Biochemist: The target is a bacterial DUF4258 domain-containing protein, with this sequence: MEPGMLVFRVHALRRMARRGISVAEVRQALGTGEAIEAYPDDTPYPSRLVLGWGGPRPLHVVVADDAGGGQTIVITVYEPDPVRWEVDFRRRRQP

The starting binder is a nanobody, numbered sequentially along its chain: QVQLVESGGGLVQPGGSLRLSCAASGFPYYGRNDRWVRQAPGKGPEWLSHWGYSNFEVKYTDSVKGRFTISRDNAKNTLYLQMNSLKPDDTAVYYCVAVAAHFPQDQYWGQGTQVTVSS

In silico complex, binder last:
Amino acid sequence: MEPGMLVFRVHALRRMARRGISVAEVRQALGTGEAIEAYPDDTPYPSRLVLGWGGPRPLHVVVADDAGGGQTIVITVYEPDPVRWEVDFRRRRQP
Amino acid sequence: QVQLVESGGGLVQPGGSLRLSCAASGFPYYGRNDRWVRQAPGKGPEWLSHWGYSNFEVKYTDSVKGRFTISRDNAKNTLYLQMNSLKPDDTAVYYCVAVAAHFPQDQYWGQGTQVTVSS
């Protein structure tokens, strides 16, 4: 996926600062990552969960496309918790 | 407090129809990925659908495709499962499962509603 201009929500920036995640790592994860879940009811635009990598680091990034504005909105970013995700970071562990 | 409450289950004859409802409350977020899961006696959970990533279309498993339809009423914050042409193999507890888009590591489950298809 080749994202357009990235616009970061304040919550995403705060999480990135707290976790030491750089914009460069997020851009890398989005550039080579793949969508693993969809959120069609998200507003103002539908969003999706992308699995990608910032160097050796697995990242989950929730993004939405503002097609009219040519922007990709980064809603949240985190490292997937292995307690909640299978070793491939793509599938949720069942309860 | 997040709650998902399923309703509309019951006993129905083969070939019959039911509509299940899942009322959601207490979600602080506006984006969700709400899905239906069923668990038949002695079997693992079966996810009935998933969403396409590029066009956001719903895709159903082969076992229910053409018979079941998921829909949503945003004004009532309620997800529906329309089940037609029911078969004994559809007998299961049906759960509503939600993921909030902005906090996708958390997954919420309802209590389930029993559907029994029998003569």

Where does it sit?

Structural biologist: Its CDR1 and CDR2 loops lie along the target strand and loop spanning A35 to P46. CDR3 reaches across target L49, V62 and Y78 toward R84, W85 and R92. All structures and binding changes here are predictions, not measurements. Each design is compared with the template, the best design so far.

Biochemist: In CDR1, G31 grazes target D41 and D42, and R32 brushes Y39 to D41. N33 packs on target Y39 and hydrogen-bonds to the A38 backbone. Would G31R, R32H and N33F strengthen the grip?

Structural biologist: No, predicted binding stays roughly where it was, and the template stands. R31 still only grazes the target, and H32 has no lasting contact. F33 packs on target E37 and Y39, perhaps offsetting the lost hydrogen bond.

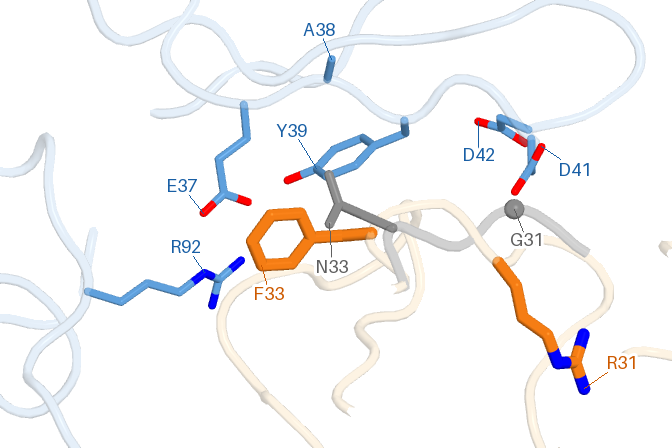
N33F and G31R near target E37, Y39 and D41, with old side chains gray, new ones orange and target residues blue. In every panel, a dashed line is a polar contact in that particular model; only those that persist from model to model count as bonds in the text.

Biochemist: In CDR3, V99 packs on target R92, and D106 forms a salt bridge with target R84. Could V99R with D106S boost binding?

Structural biologist: No, the pair is predicted to reduce binding sharply, and no reliable pose emerges. It removes a charge partner for target R84 and puts a positive charge near R92, both plausibly costly.

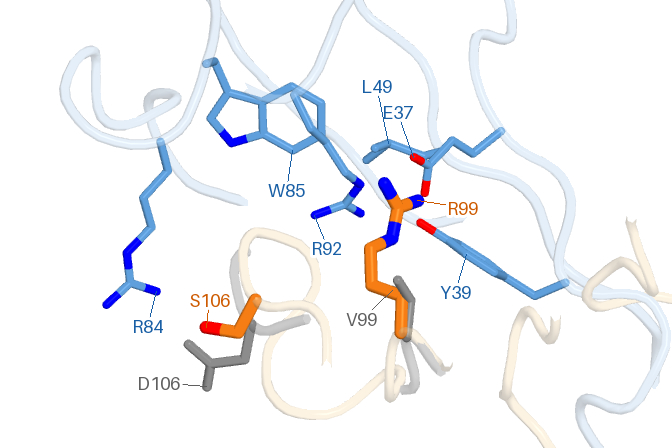
V99R and D106S, laid onto the template's pose, near target R84 and R92.

Biochemist: Y53 in CDR2 lies along target A35 to E37, bonding to the I36 backbone, while A101 packs on target Y39 and D42. Do Y53R and A101W, together with R32V at that glancing CDR1 position, tend to improve or spoil binding?

Structural biologist: They are predicted to spoil it badly, leaving the placement uncertain. Tryptophan may not fit where alanine sat, though none of the replacements is isolated.

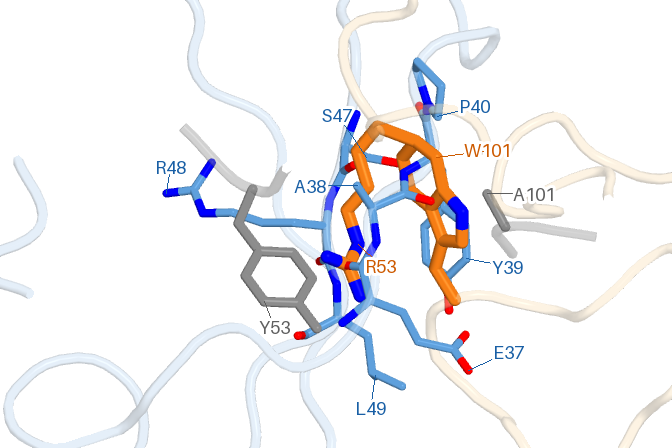
A101W and Y53R, overlaid on the template's pose, near target E37, Y39 and R48.

Biochemist: Y30 packs on target T43. H102 hydrogen-bonds to target D42 and packs on I75. Would Y30L and H102Y strengthen the grip?

Structural biologist: Yes, predicted binding strengthens, and this becomes the template. L30 merely brushes target D41. Y102 keeps target I75, hydrogen-bonds to R9, and engages the helical H11 through packing and a backbone hydrogen bond. Binder F103 also packs on H11. That added patch may explain the gain, although both replacements come together.

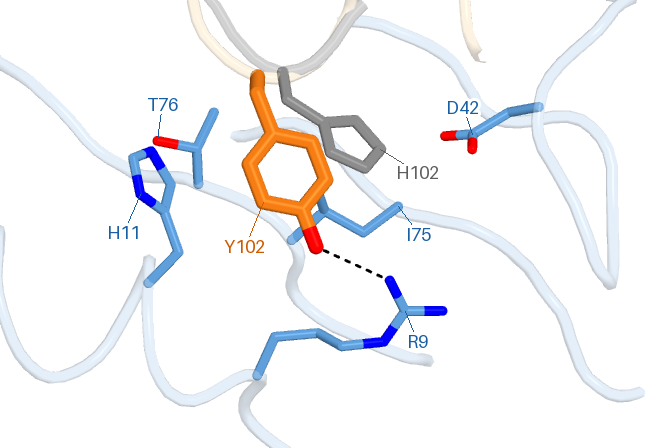
H102Y among target R9, H11, D42 and I75.

Biochemist: G31 still grazes target D41 and D42, and N33 still holds A38 and Y39. Could G31K with N33F boost binding?

Structural biologist: No, this design is expected to bind more weakly. K31 gains a salt bridge with target D42, but F33 finds no steady partner, and binder V99 and A101 lose packing on target R92 and Y39, respectively. The new charge pair apparently cannot cover those losses.

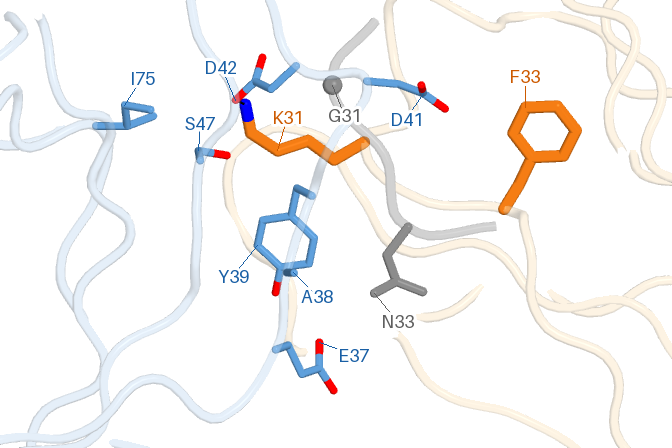
G31K and N33F near target A38, Y39 and D42.

Biochemist: G52 in CDR2 just reaches target A38, and A101 rests on target Y39. Do G52D and A101L improve or spoil binding?

Structural biologist: The prediction is much worse, with no trustworthy arrangement of the complex. Both replacements enlarge very small residues near the target strand, so crowding is a reasonable guess.

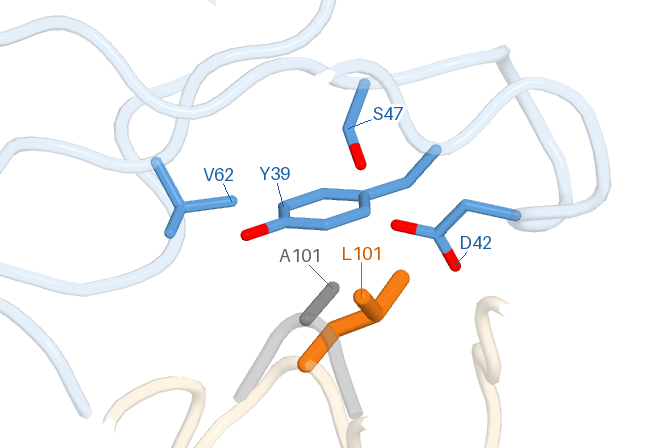
A101L beside target Y39, D42 and V62.

Biochemist: F56 covers target A38, P40, P46 and S47. Y102 holds target R9, H11 and I75. P104 packs on target L49, T76 and Y78, its backbone bonding to R92. Would F56R, Y102G and P104L strengthen the grip?

Structural biologist: No, the modelled grip weakens greatly, and the binder cannot be placed with confidence. Two aromatic contacts go, along with a proline that probably shapes CDR3. Any of these could matter.

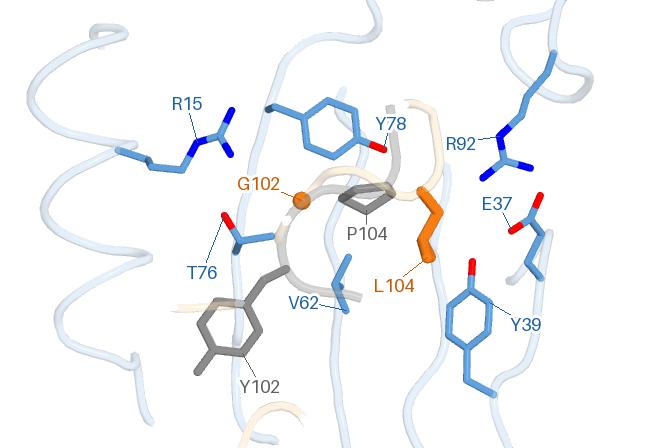
P104L and Y102G near target V62, T76, Y78 and R92.

Biochemist: Could P104E, at that same packed proline, boost binding alongside G31Q and Q107R? G31 skims target D41 and D42, and Q107 skims target R92.

Structural biologist: No, computed binding falls steeply, and the pose is unresolved. Glutamate probably suits the nonpolar surface around target L49 poorly, and R107 could repel target R92.

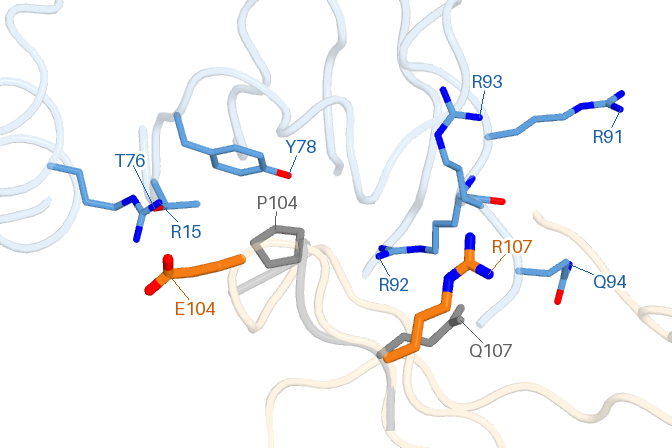
P104E and Q107R, superposed on the template's pose, near target Y78 and R92.

Biochemist: R32 brushes target Y39 to D41, Y53 lines A35 to E37 and bonds to I36, and Y102 holds R9, H11 and I75. Do R32S, Y53V and Y102L improve or spoil binding?

Structural biologist: They are predicted to improve it, giving a new template that also retains L30. S32 packs on target Y39 and makes a backbone-to-backbone hydrogen bond with D41. V53 keeps the strand packing, and its backbone bonds to target R48. L102 keeps only the packing on target H11, so tyrosine's hydrogen bonds seem dispensable here. Smaller residues may let CDR1 and CDR2 settle closer, but the credit is shared.

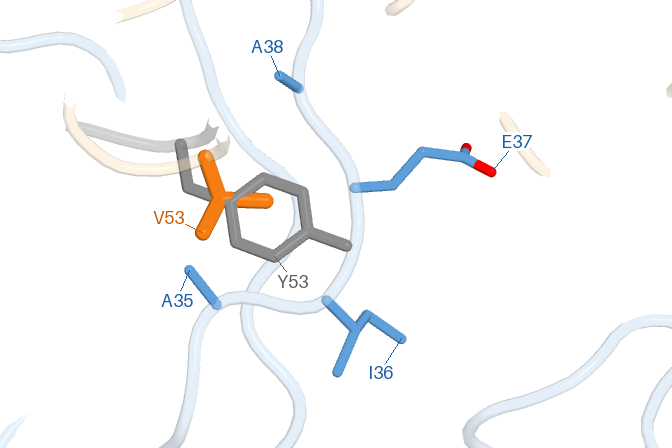
Y53V against target A35, I36 and E37.

Biochemist: S32 and N33 now both pack on target Y39, bonding to D41 and A38, respectively. Q105 packs on target Y78 and R84 and hydrogen-bonds with D81, R84 and W85. Would S32Y, N33D and Q105S strengthen the grip?

Structural biologist: No, the predicted grip is far weaker, without a dependable pose. Serine is probably too short for glutamine's network, while CDR1 gains bulk and negative charge near an acidic target loop.

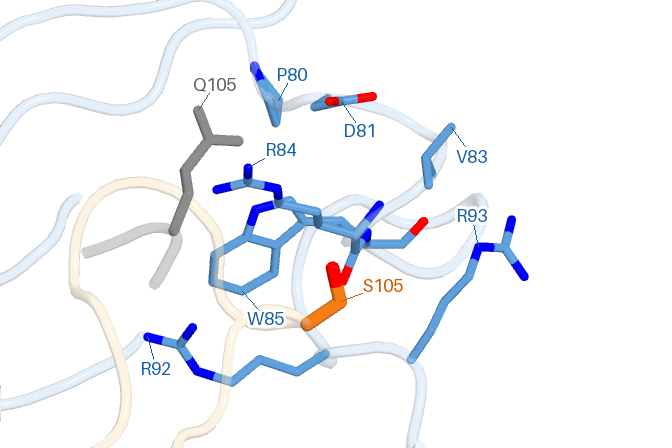
Q105S, laid onto the template's pose, near target D81, R84 and W85.

Biochemist: G52 grazes target A38, L102 packs on H11, and P104 now sits on L49, V62 and Y78. Could G52A, L102I and P104M boost binding?

Structural biologist: No, they are expected to reduce it greatly. A52 still only grazes target A38, and I102 loses H11. M104 keeps target Y78 and the backbone bond to R92, but trades L49 and V62 for R15 and T76. Binder Q105 also loses its backbone bond to target R84, suggesting that CDR3 sits differently.

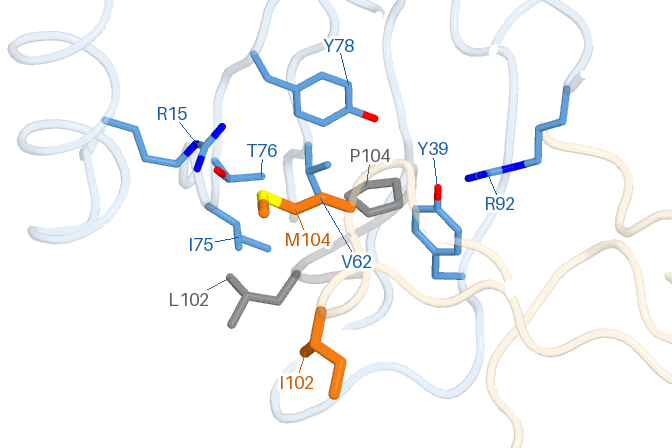
P104M and L102I near target R15, V62, T76 and Y78.

Biochemist: V99 packs on target Y39 and R92, F103 on H11, and P104 on L49, V62 and Y78. Do V99M, F103Y and P104Q improve or spoil binding?

Structural biologist: Predicted binding suffers severely, and no convincing pose appears. Loss of the proline is again a suspect, now for a flexible polar side chain, but its neighbors change too.

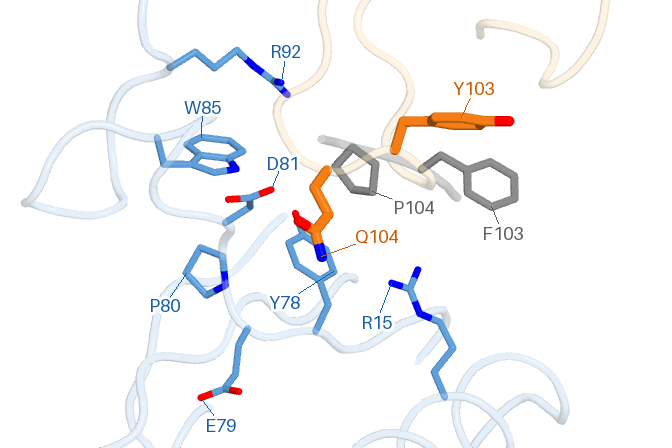
P104Q and F103Y, overlaid on the template's pose, near target R15, Y78 and R92.

Biochemist: N33 holds target A38 and Y39, while F56 spreads over A38, P40 and P46 to R48. Would N33L and F56E strengthen the grip?

Structural biologist: No, they weaken the modelled grip. L33 only skims target D41, E56 makes no stable contact, and binder W51 leaves target P40. A new salt bridge from binder R35 to target E37 seems not to compensate. Glutamate is probably a poor substitute for a ring lying against prolines.

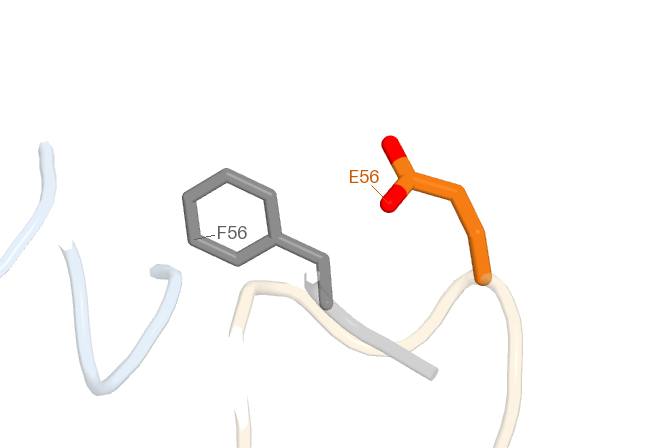
F56E, with the old binder laid onto the new pose and no target residue near enough to draw.

Biochemist: G31 brushes target D41, S54 brushes R48, and A101 packs on Y39 and D42. Could G31H, S54D and A101S boost binding?

Structural biologist: No, predicted binding stays about level, so the template is kept. H31 remains peripheral, and D54 forms no steady contact. S101 keeps target Y39 and hydrogen-bonds to D42, suggesting that a small polar side chain fits there.

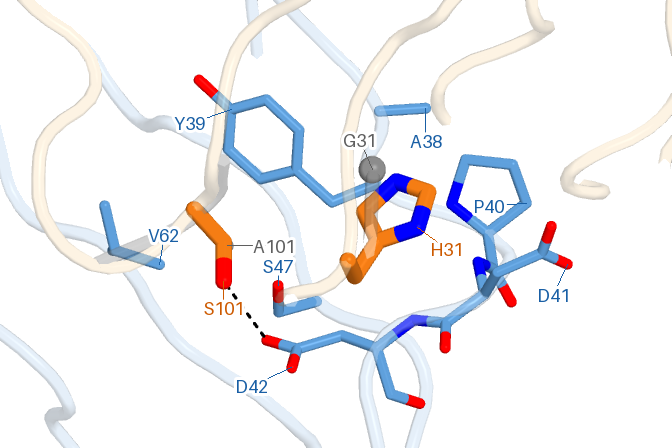
A101S and G31H near target Y39, D41 and D42.

Biochemist: S32 lies against target Y39 and D41, and W51 packs on target P40. Do S32F and W51I improve or spoil binding?

Structural biologist: They are expected to spoil it badly, and the docking becomes uncertain. Phenylalanine may disturb the close backbone approach, while isoleucine lacks a broad face for target P40.

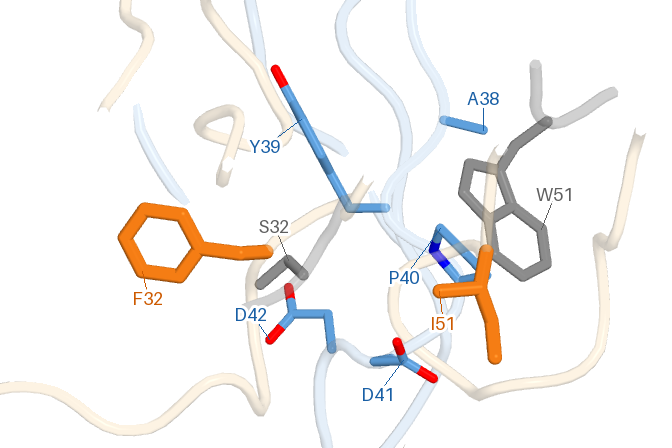
S32F and W51I, superposed on the template's pose, near target Y39, P40 and D41.

Biochemist: F56 covers the patch around target P40 and P46, and D106 pairs with target R84. Would F56W and D106G strengthen the grip?

Structural biologist: No, the predicted grip weakens greatly. W56 keeps target A38, P40 and P46 but loses S47 and R48. G106 gives up the salt bridge, and binder Q105 stops packing on target R84. Losing that anchor may be the larger cost, though the replacements are not separated.

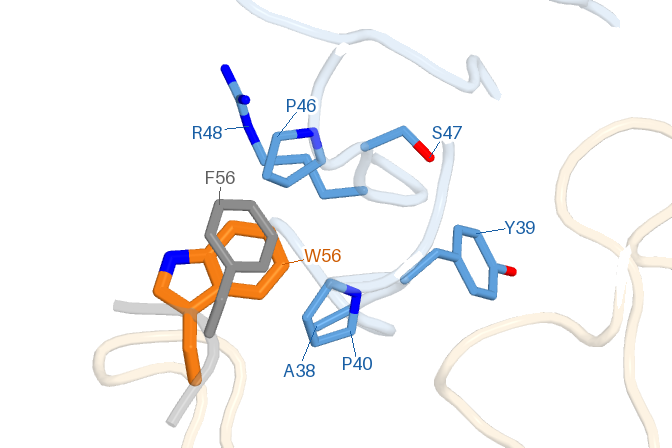
F56W over target A38, P40 and P46.

Biochemist: L102 packs on target H11, and Q107 barely reaches target R92. Could L102H with Q107N boost binding?

Structural biologist: No, modelled binding drops sharply. N107 stays marginal, while H102 leaves target H11 and only brushes I75 and T76. Binder N33 also loses its bond to target A38. As with isoleucine at 102, the drop accompanies lost packing on H11, which hints that this contact matters.

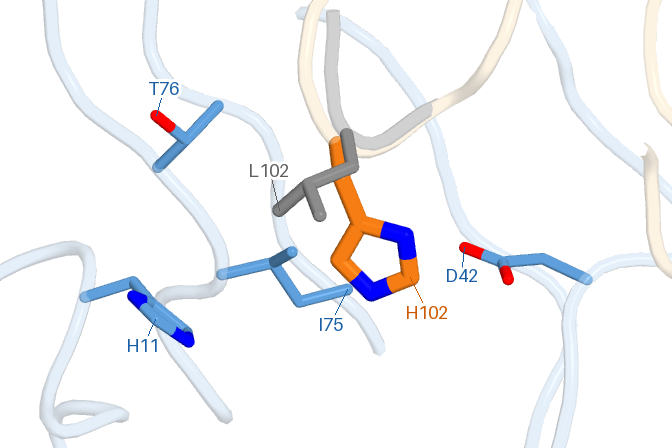
L102H near target H11, I75 and T76.

Biochemist: L102 meets target H11, P104 covers L49, V62 and Y78, and Q105 bonds with D81, R84 and W85. Do L102T, P104T and Q105Y improve or spoil binding?

Structural biologist: The prediction is far poorer, with no credible pose. The threonines offer less nonpolar surface, and tyrosine is unlikely to reproduce the hydrogen bonds of glutamine's amide.

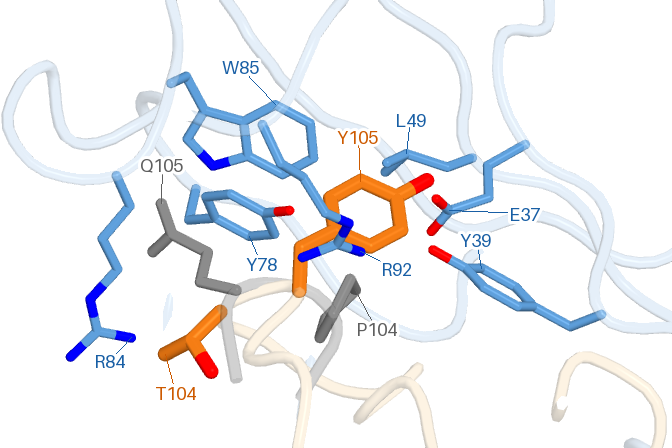
Q105Y and P104T, laid onto the template's pose, near target L49, Y78 and W85.

Biochemist: V99 touches target Y39 and R92, and F103 packs on target H11. Would V99Y and F103T strengthen the grip?

Structural biologist: No, the modelled grip is much weaker. Y99 keeps target R92 but loses Y39, and T103 leaves H11, merely grazing R15. Binder Q105 also loses packing on target R84. The ring at 99 apparently cannot make up for these losses.

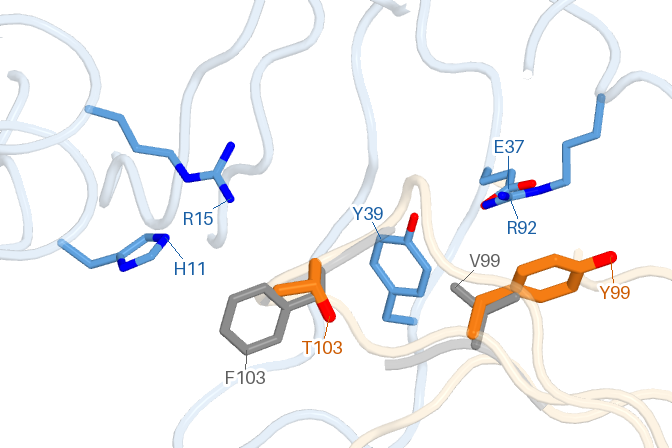
V99Y and F103T near target H11, Y39 and R92.

Biochemist: Which design is best overall?

Structural biologist: The template carrying Y30L, R32S, Y53V and H102L, which has a confident modelled interface and is predicted to bind far better than the start. Its sequence is: QVQLVESGGGLVQPGGSLRLSCAASGFPYLGSNDRWVRQAPGKGPEWLSHWGVSNFEVKYTDSVKGRFTISRDNAKNTLYLQMNSLKPDDTAVYYCVAVAALFPQDQYWGQGTQVTVSS

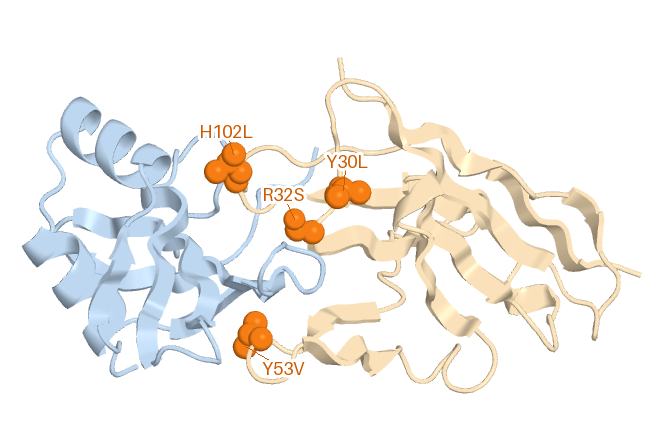
The final complex, with the target pale blue, the binder pale orange and side chains differing from the start as orange spheres.

Biochemist: What does this target want from a binder?

Structural biologist: The predictions favor close packing along the target strand and loop from A35 to D42. The binder supplies a small S32, the amide of N33, a compact V53, valine at 99 and alanine or serine at 101. Aromatic W51 and F56 cover target P40, with F56 extending over P46.

In CDR3, they favor L102 and F103 against target H11, and proline at 104 on target L49, V62 and Y78. Binder Q105 supplies hydrogen bonds to target D81, R84 and W85, and acidic D106 pairs with R84.

Binder position 31 appears tolerant. The predictions argue against bulk at 101, large aromatics at 32, charge at 56, and replacing P104, Q105 or D106. Because replacements always come in groups, each of these preferences is an inference.